# Edits to an antibody Fv against a DUF4387 family protein

The target is a DUF4387 family protein from Alphaproteobacteria: MAKLKDVARYVRSKAAGPFWITVDIFFPSRDVYDISRDAAGLATTAIEQALRLDPGSAKRVDVPDLAVIKYAYPRRHAQGGAFERDMHGGQQFVPLLELEI

The starting Fv, numbered sequentially along each chain, is: VH: QVQLQESGPGLVKPSQTLSLTCSFSGFSLSISDMGAGWIRQPSGKGLEWLAHINRDGSTNYNPSLKSRLTISKDTSKNQVSLKITSVTAADTAVYFCARLVEEYLILLSWGQGTLVTVSS VL: DIQMTQSTSSLSASVGDRVTITCRASQSIDSRLNWYQQKPGKAVKLLIYWNKNLFSGVPSRFSGSGSGTDYTLTISSLQQEDFATYFCQQGYDGPVTFGQGTKLEIK

In silico complex, binder last:
């Protein structure tokens, strides 16, 4: 179907303190947000799978007035071997750009 | 539509406590994923953030005024209130309430403001 | 605290003009900058959030640009209803702070 990169205005990820990552999806308008918000690819479980997170570890918050969906999830500091993947995933939103929604 | 209405005393004497109330319609504080806050504007001056209260009841205050400010909400009345103790002429301003997206600190909707004058 | 500076307090322009209003932060704020419009006797209105995102119902002639410490609000073709005072606001860190405002007046 449509890829997230072709529907969203842009996608941003950021560390929130030492233990959390946030990903924000900005849609170009409220109308696009309203159409997209219930897409299976944007369900929290689909996002967890795309980012290879533990099931139930992410929380989704919608901000419809801003046409934004936010996901927050913990970093996996305990698996220190993920530092290389953290360098690659320092742009943690990148796997989401190709996500079918 | 979301509407916010400030209510205040109009005139307060120095050293007294200023109490302000913001009433919401079209928006429920008990169900909402949003916070609310207070901003003031002295005549001909800029905007000064005072405080906000998050959806979970936690509070944030302007540090320069923190000792004099108390923000609270009453979800049963759909209201947010601000108290400023020990007022002086410097507290004369138009006071606005606003609802905010606490994750982004964005002030989505503002009331029209209420003028409070501190005068002997 | 992060200080926000709008170096121009007042600006005169004509309908149809392209207008820019600048805002500088005392430190980098990672595009967490919002723009508001204030008209006398009316509620303040959000125009742009996080520098580049146009709020619902705001005309497309408004846009935001910049990064780091330096940000700009642009009105591409000024309309009669755009004469107002414009404030920037950072939501990055510490207490929320506003610029001093830029009043846009009819020439």

All structures and outcomes here are computed predictions, and none is a laboratory measurement.

1. The first mutant carries light-chain I29T, at a CDR-L1 position with no consistent target contact. The prediction is essentially unchanged, and the starting Fv remains the working design. The mutant has no reliable pose, but the tie suggests that this isoleucine contributes little.

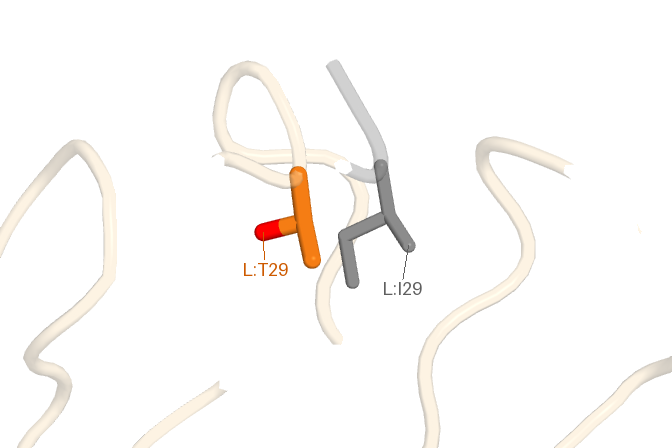
Light-chain I29T, with the old side chain in gray and the new in orange; target residues, blue in the close-ups, are too distant to appear here. These views use one predicted model apiece and draw its polar contacts as dashes; the description keeps to bonds found in a majority of the models.

2. Light-chain F55S replaces a CDR-L2 phenylalanine that rests against target D65 and L66. The mutant ranks worse and is set aside. Its placement is uncertain, but serine is probably too small and polar to cover this helical patch.

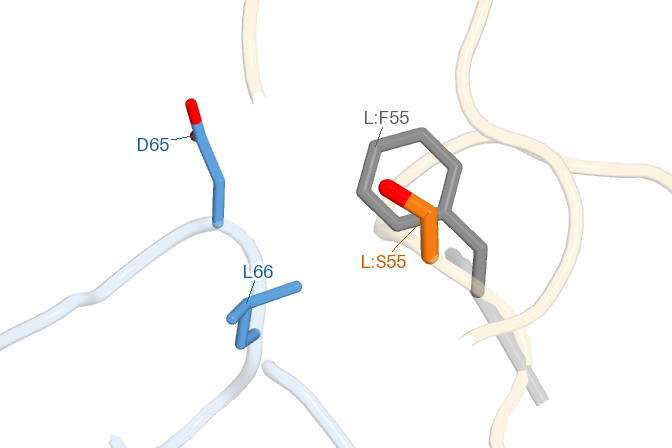
Light-chain F55S beside target D65 and L66.

3. Heavy-chain Y104Q alters a CDR-H3 tyrosine that hydrogen-bonds to target D24 and lies against D24, L66 and V68. The edit is expected to hurt and is dropped. No dependable pose emerges; glutamine can still form hydrogen bonds, but plausibly cannot replace the ring's broad surface.

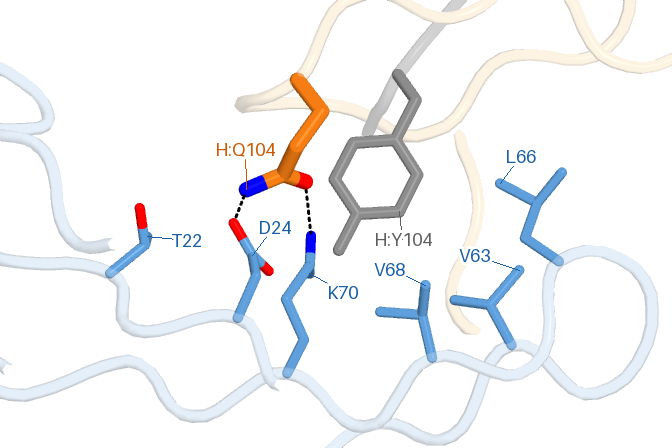
Heavy-chain Y104Q among target T22, D24, V63, L66, V68 and K70.

4. Light-chain Y49I changes a framework tyrosine that contacts target F26 and L66 and hydrogen-bonds to the L66 backbone. The mutant comes out behind in the prediction, so tyrosine stays. The new contacts cannot be assigned with confidence, though a short, branched side chain may fit poorly where a flat ring lay.

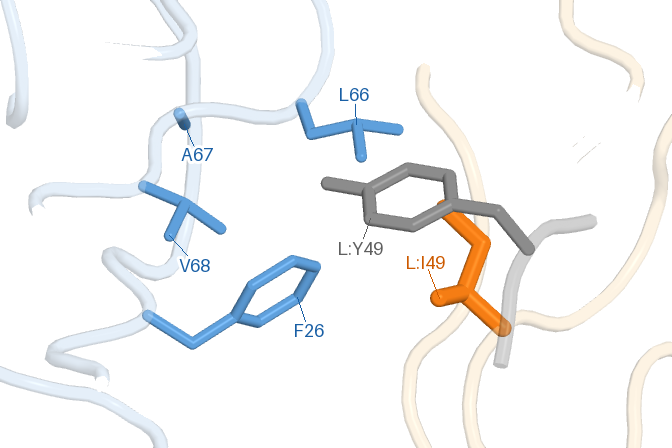
Light-chain Y49I near target F26, L66, A67 and V68.

5. Heavy-chain M34R replaces a CDR-H1 methionine that only grazes target D65. This mutant is inferior by the score and is discarded. Arginine could in principle pair with aspartate, but without a trustworthy pose the result remains unexplained.

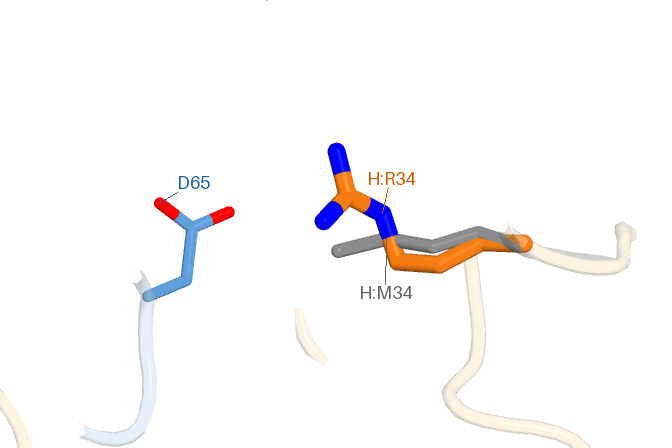
Heavy-chain M34R, overlaid on the earlier design's pose, with target D65.

6. Light-chain Y49L substitutes leucine for the framework tyrosine lying on target F26 and L66. The mutant ranks worse, and tyrosine is retained. Its pose is unresolved, but the similar results for leucine and isoleucine suggest that hydrophobicity alone is insufficient here.

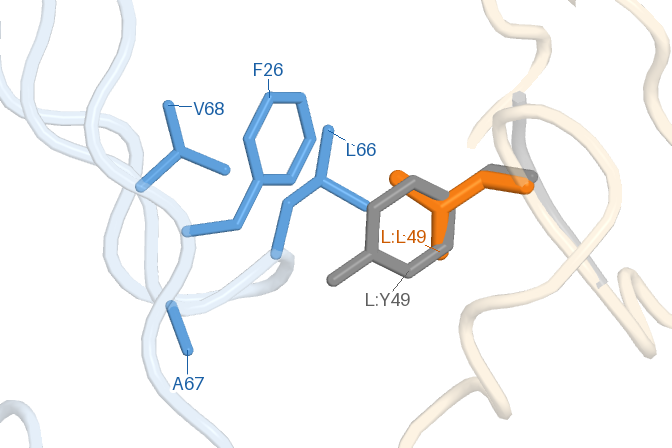
Light-chain Y49L, overlaid on the earlier design's pose, with target F26, L66, A67 and V68.

7. Light-chain R32E reverses the charge of a CDR-L1 arginine situated near target R12 and K14. The modelled interface improves, and this mutant becomes the working design. The glutamate lies against R12 and forms salt bridges with both basic residues, while heavy-chain Y104 loses contact with target L66. Turning repulsion into attraction is the likely source of the gain.

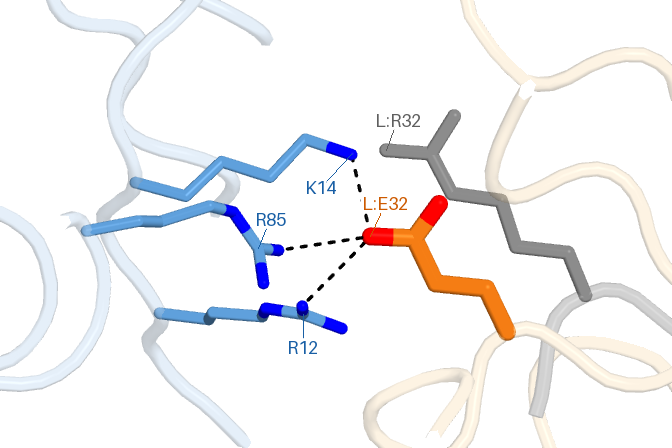
Light-chain R32E with target R12, K14 and R85.

8. Light-chain L54S changes a CDR-L2 leucine that has only marginal contact with target R9. The prediction is about level, and the working design stands. Serine meets R9 just as lightly, so this side chain seems peripheral to the interface.

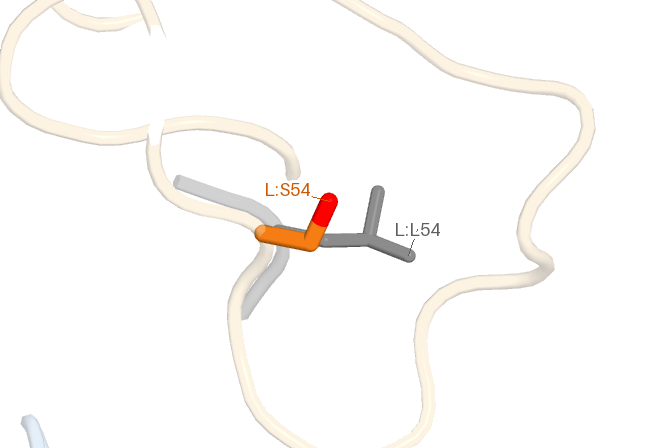
Light-chain L54S, with no target residue near enough to be drawn.

9. Heavy-chain Y104M replaces the CDR-H3 tyrosine, which now contacts target D24 and V68 and hydrogen-bonds to D24. The modelled interface deteriorates, and the edit is dropped. Methionine settles against target F26 and L66 instead, and heavy-chain D33 reaches target V61. Together with the glutamine result, this suggests that neither a flexible polar chain nor a flexible hydrophobic one reproduces tyrosine's fit beside D24.

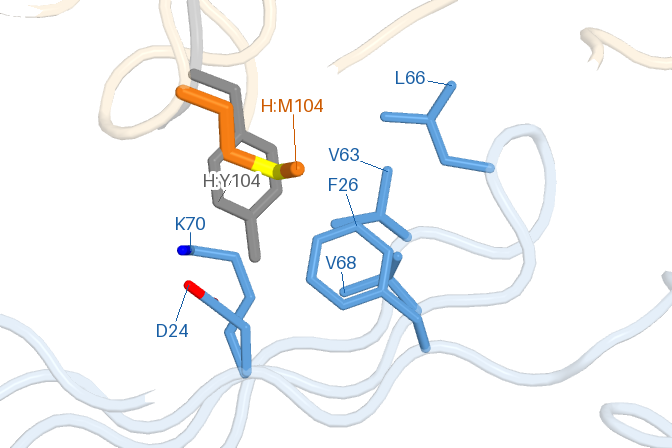
Heavy-chain Y104M among target D24, F26, V63, L66, V68 and K70.

10. Heavy-chain E102D+L108Y alters two CDR-H3 residues: the glutamate has no persistent target contact, and the leucine sits on target D65 and L66. The pair is expected to hurt and is not kept. In a shifted pose, the aspartate finds no steady partner and the tyrosine merely brushes D65 and L66. Heavy-chain R99 loses its salt bridge to target D65, heavy-chain E103 exchanges packing for a salt bridge with target K70, and heavy-chain I106 gains contact with target L66. A looser hold around D65 may be responsible, but the edits' effects cannot be separated.

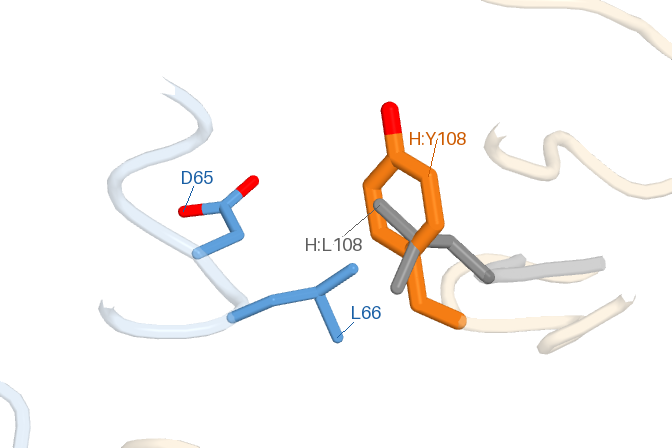
Heavy-chain L108Y beside target D65 and L66.

11. Light-chain Y49F removes the hydroxyl from the tyrosine that contacts target F26 and L66 and bonds to the L66 backbone. The mutant ranks about the same, leaving the working design unchanged. Phenylalanine preserves the packing without the hydrogen bond, which implies that the ring is the important part.

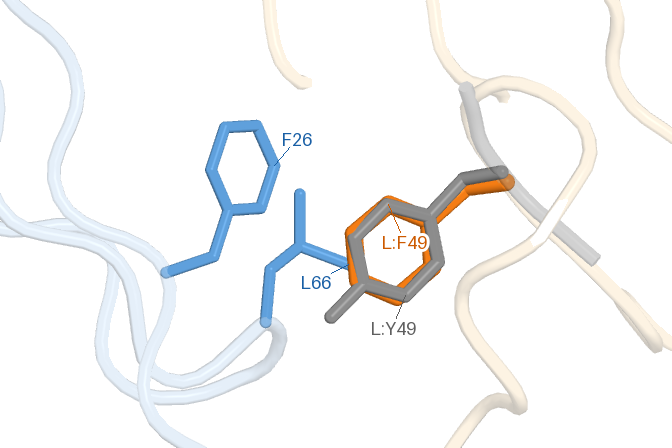
Light-chain Y49F with target F26 and L66.

12. Light-chain Y49I again replaces the ring on target F26 and L66, now alongside light-chain E32. The mutant is inferior by the score and is set aside. Isoleucine retains L66 but misses F26, and light-chain D30 loses its salt bridge to target R12. The substitutions at this position all fit a preference for an aromatic ring spanning F26 and L66.

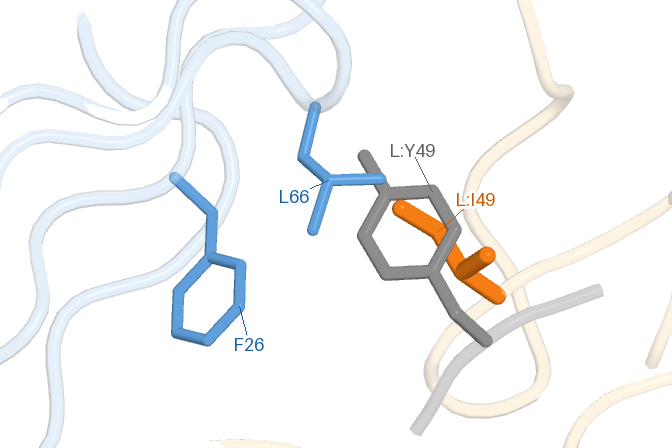
Light-chain Y49I with target F26 and L66.

13. Light-chain E32Q neutralizes the glutamate that forms salt bridges with target R12 and K14. It comes out behind in the prediction, so glutamate stays. Glutamine, though similar in size, hardly reaches either residue. The negative charge itself therefore appears useful, beyond the removal of the original arginine.

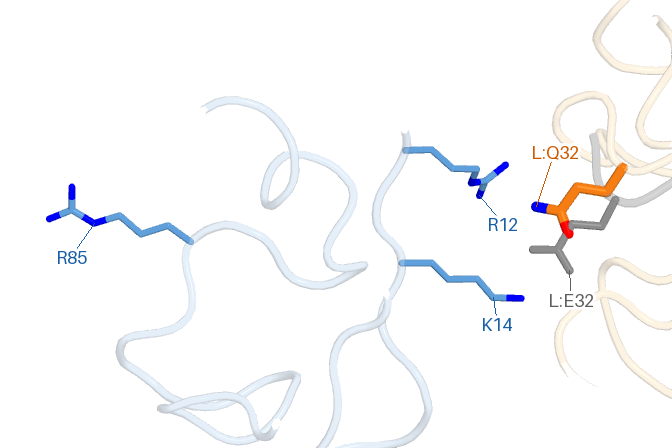
Light-chain E32Q with target R12, K14 and R85.

14. Light-chain N53L changes a CDR-L2 asparagine lying against target F26. The mutant ranks better and becomes the working design. Leucine contacts both target R9 and F26, and heavy-chain Y104 now meets F26 too. A nonpolar side chain probably suits the phenyl ring and the aliphatic stem of the arginine better than an amide does.

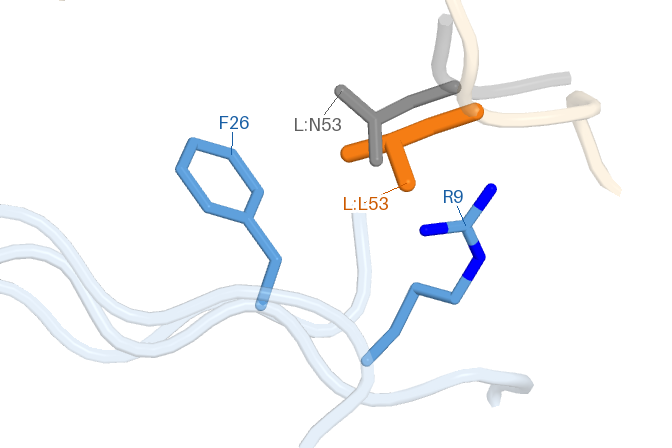
Light-chain N53L beside target R9 and F26.

15. Light-chain W50M replaces a CDR-L2 tryptophan that covers target Y10, R12 and F26. The edit is expected to help and is carried forward. Methionine keeps R12 and F26, light-chain L53 takes up contact with Y10, and heavy-chain M34 parts from target D65. The slimmer, flexible side chain may let its neighbours settle against the target's strands, although the contacts do not clearly explain the gain.

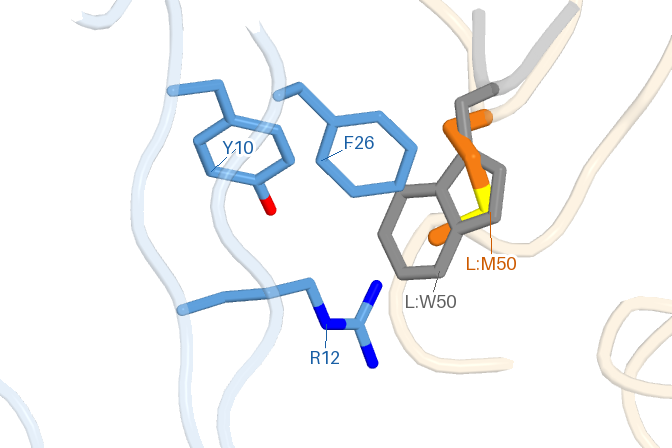
Light-chain W50M with target Y10, R12 and F26.

16. Heavy-chain L108Y + light-chain L33V changes the CDR-H3 leucine on target D65 and L66 and a CDR-L1 leucine with no stable target contact. The mutant is superior by the score, and both edits enter the working design. The pose moves, with tyrosine resting on L66 and valine still lacking a partner. Backbone hydrogen bonds now link heavy-chain E102 to target K70 and heavy-chain E103 to target K14, and E103 moves its packing from K70 to K14. Heavy-chain R99 loses its salt bridge to target D65, and heavy-chain Y104 its hydrogen bond to target D24. The reseated loop may explain the gain, but neither edit can be credited alone, particularly as L108Y was also part of mutant 10, which ranked worse.

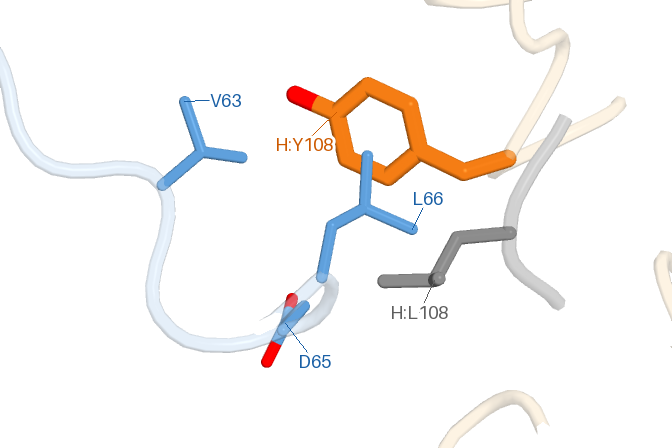
Heavy-chain L108Y near target V63, D65 and L66.

17. Light-chain M50W+F55Q alters two CDR-L2 residues. The methionine now contacts target Y10 and F26, with a backbone hydrogen bond to Y10, and the phenylalanine lies on target D65 and L66. The modelled interface deteriorates sharply, and both edits are rejected. Tryptophan spreads over target Y10, R12, D24 and F26, while glutamine only skims L66. The pose shifts, undoing the recent contacts of heavy-chain E102 and E103; E103 again lies against target K70, and heavy-chain M34 and R99 return to target D65. Both edits plausibly contribute, since methionine outranked tryptophan earlier and F55S also hurt, but their shares are unknown.

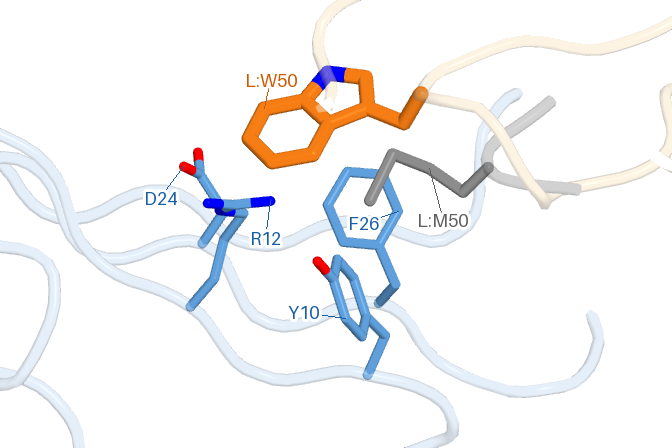
Light-chain M50W with target Y10, R12, D24 and F26.

The best design overall is mutant 16, combining heavy-chain L108Y with light-chain R32E+L33V+W50M+N53L. It comes out far ahead of the starting Fv in the prediction, and its interface is modelled with confidence.

Its sequence is: VH: QVQLQESGPGLVKPSQTLSLTCSFSGFSLSISDMGAGWIRQPSGKGLEWLAHINRDGSTNYNPSLKSRLTISKDTSKNQVSLKITSVTAADTAVYFCARLVEEYLILYSWGQGTLVTVSS VL: DIQMTQSTSSLSASVGDRVTITCRASQSIDSEVNWYQQKPGKAVKLLIYMNKLLFSGVPSRFSGSGSGTDYTLTISSLQQEDFATYFCQQGYDGPVTFGQGTKLEIK

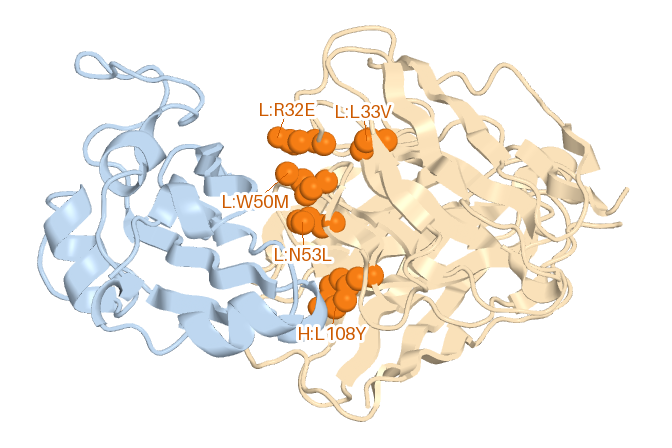
The whole final complex, with the target in pale blue, the binder in pale orange and side chains that differ from the start as orange spheres.

Against this target, the predictions favor negative charge opposite target R12 and K14. Light-chain E32 pairs with both and light-chain D30 with R12, while heavy-chain E103 forms a salt bridge with target K70. Backbone hydrogen bonds also tie target K14 to heavy-chain E103 and light-chain G91 and Y92.

They also favor well-shaped hydrophobic cover from target Y10 and F26 across to L66. In the light chain, this means tyrosine or phenylalanine at 49, flexible methionine at 50, leucine at 53 and phenylalanine at 55. In the heavy chain, tyrosine is preferred at 104, where it finally lies against target R12, K14, D24 and F26. Heavy-chain Y108 is supported only in combination with light-chain V33.

The predictions argue against arginine or glutamine at light-chain 32, branched aliphatic residues at light-chain 49, bulky tryptophan at light-chain 50 and polar replacements at light-chain 55. They likewise disfavor arginine at heavy-chain 34 and exchanging the ring at heavy-chain 104 for glutamine or methionine.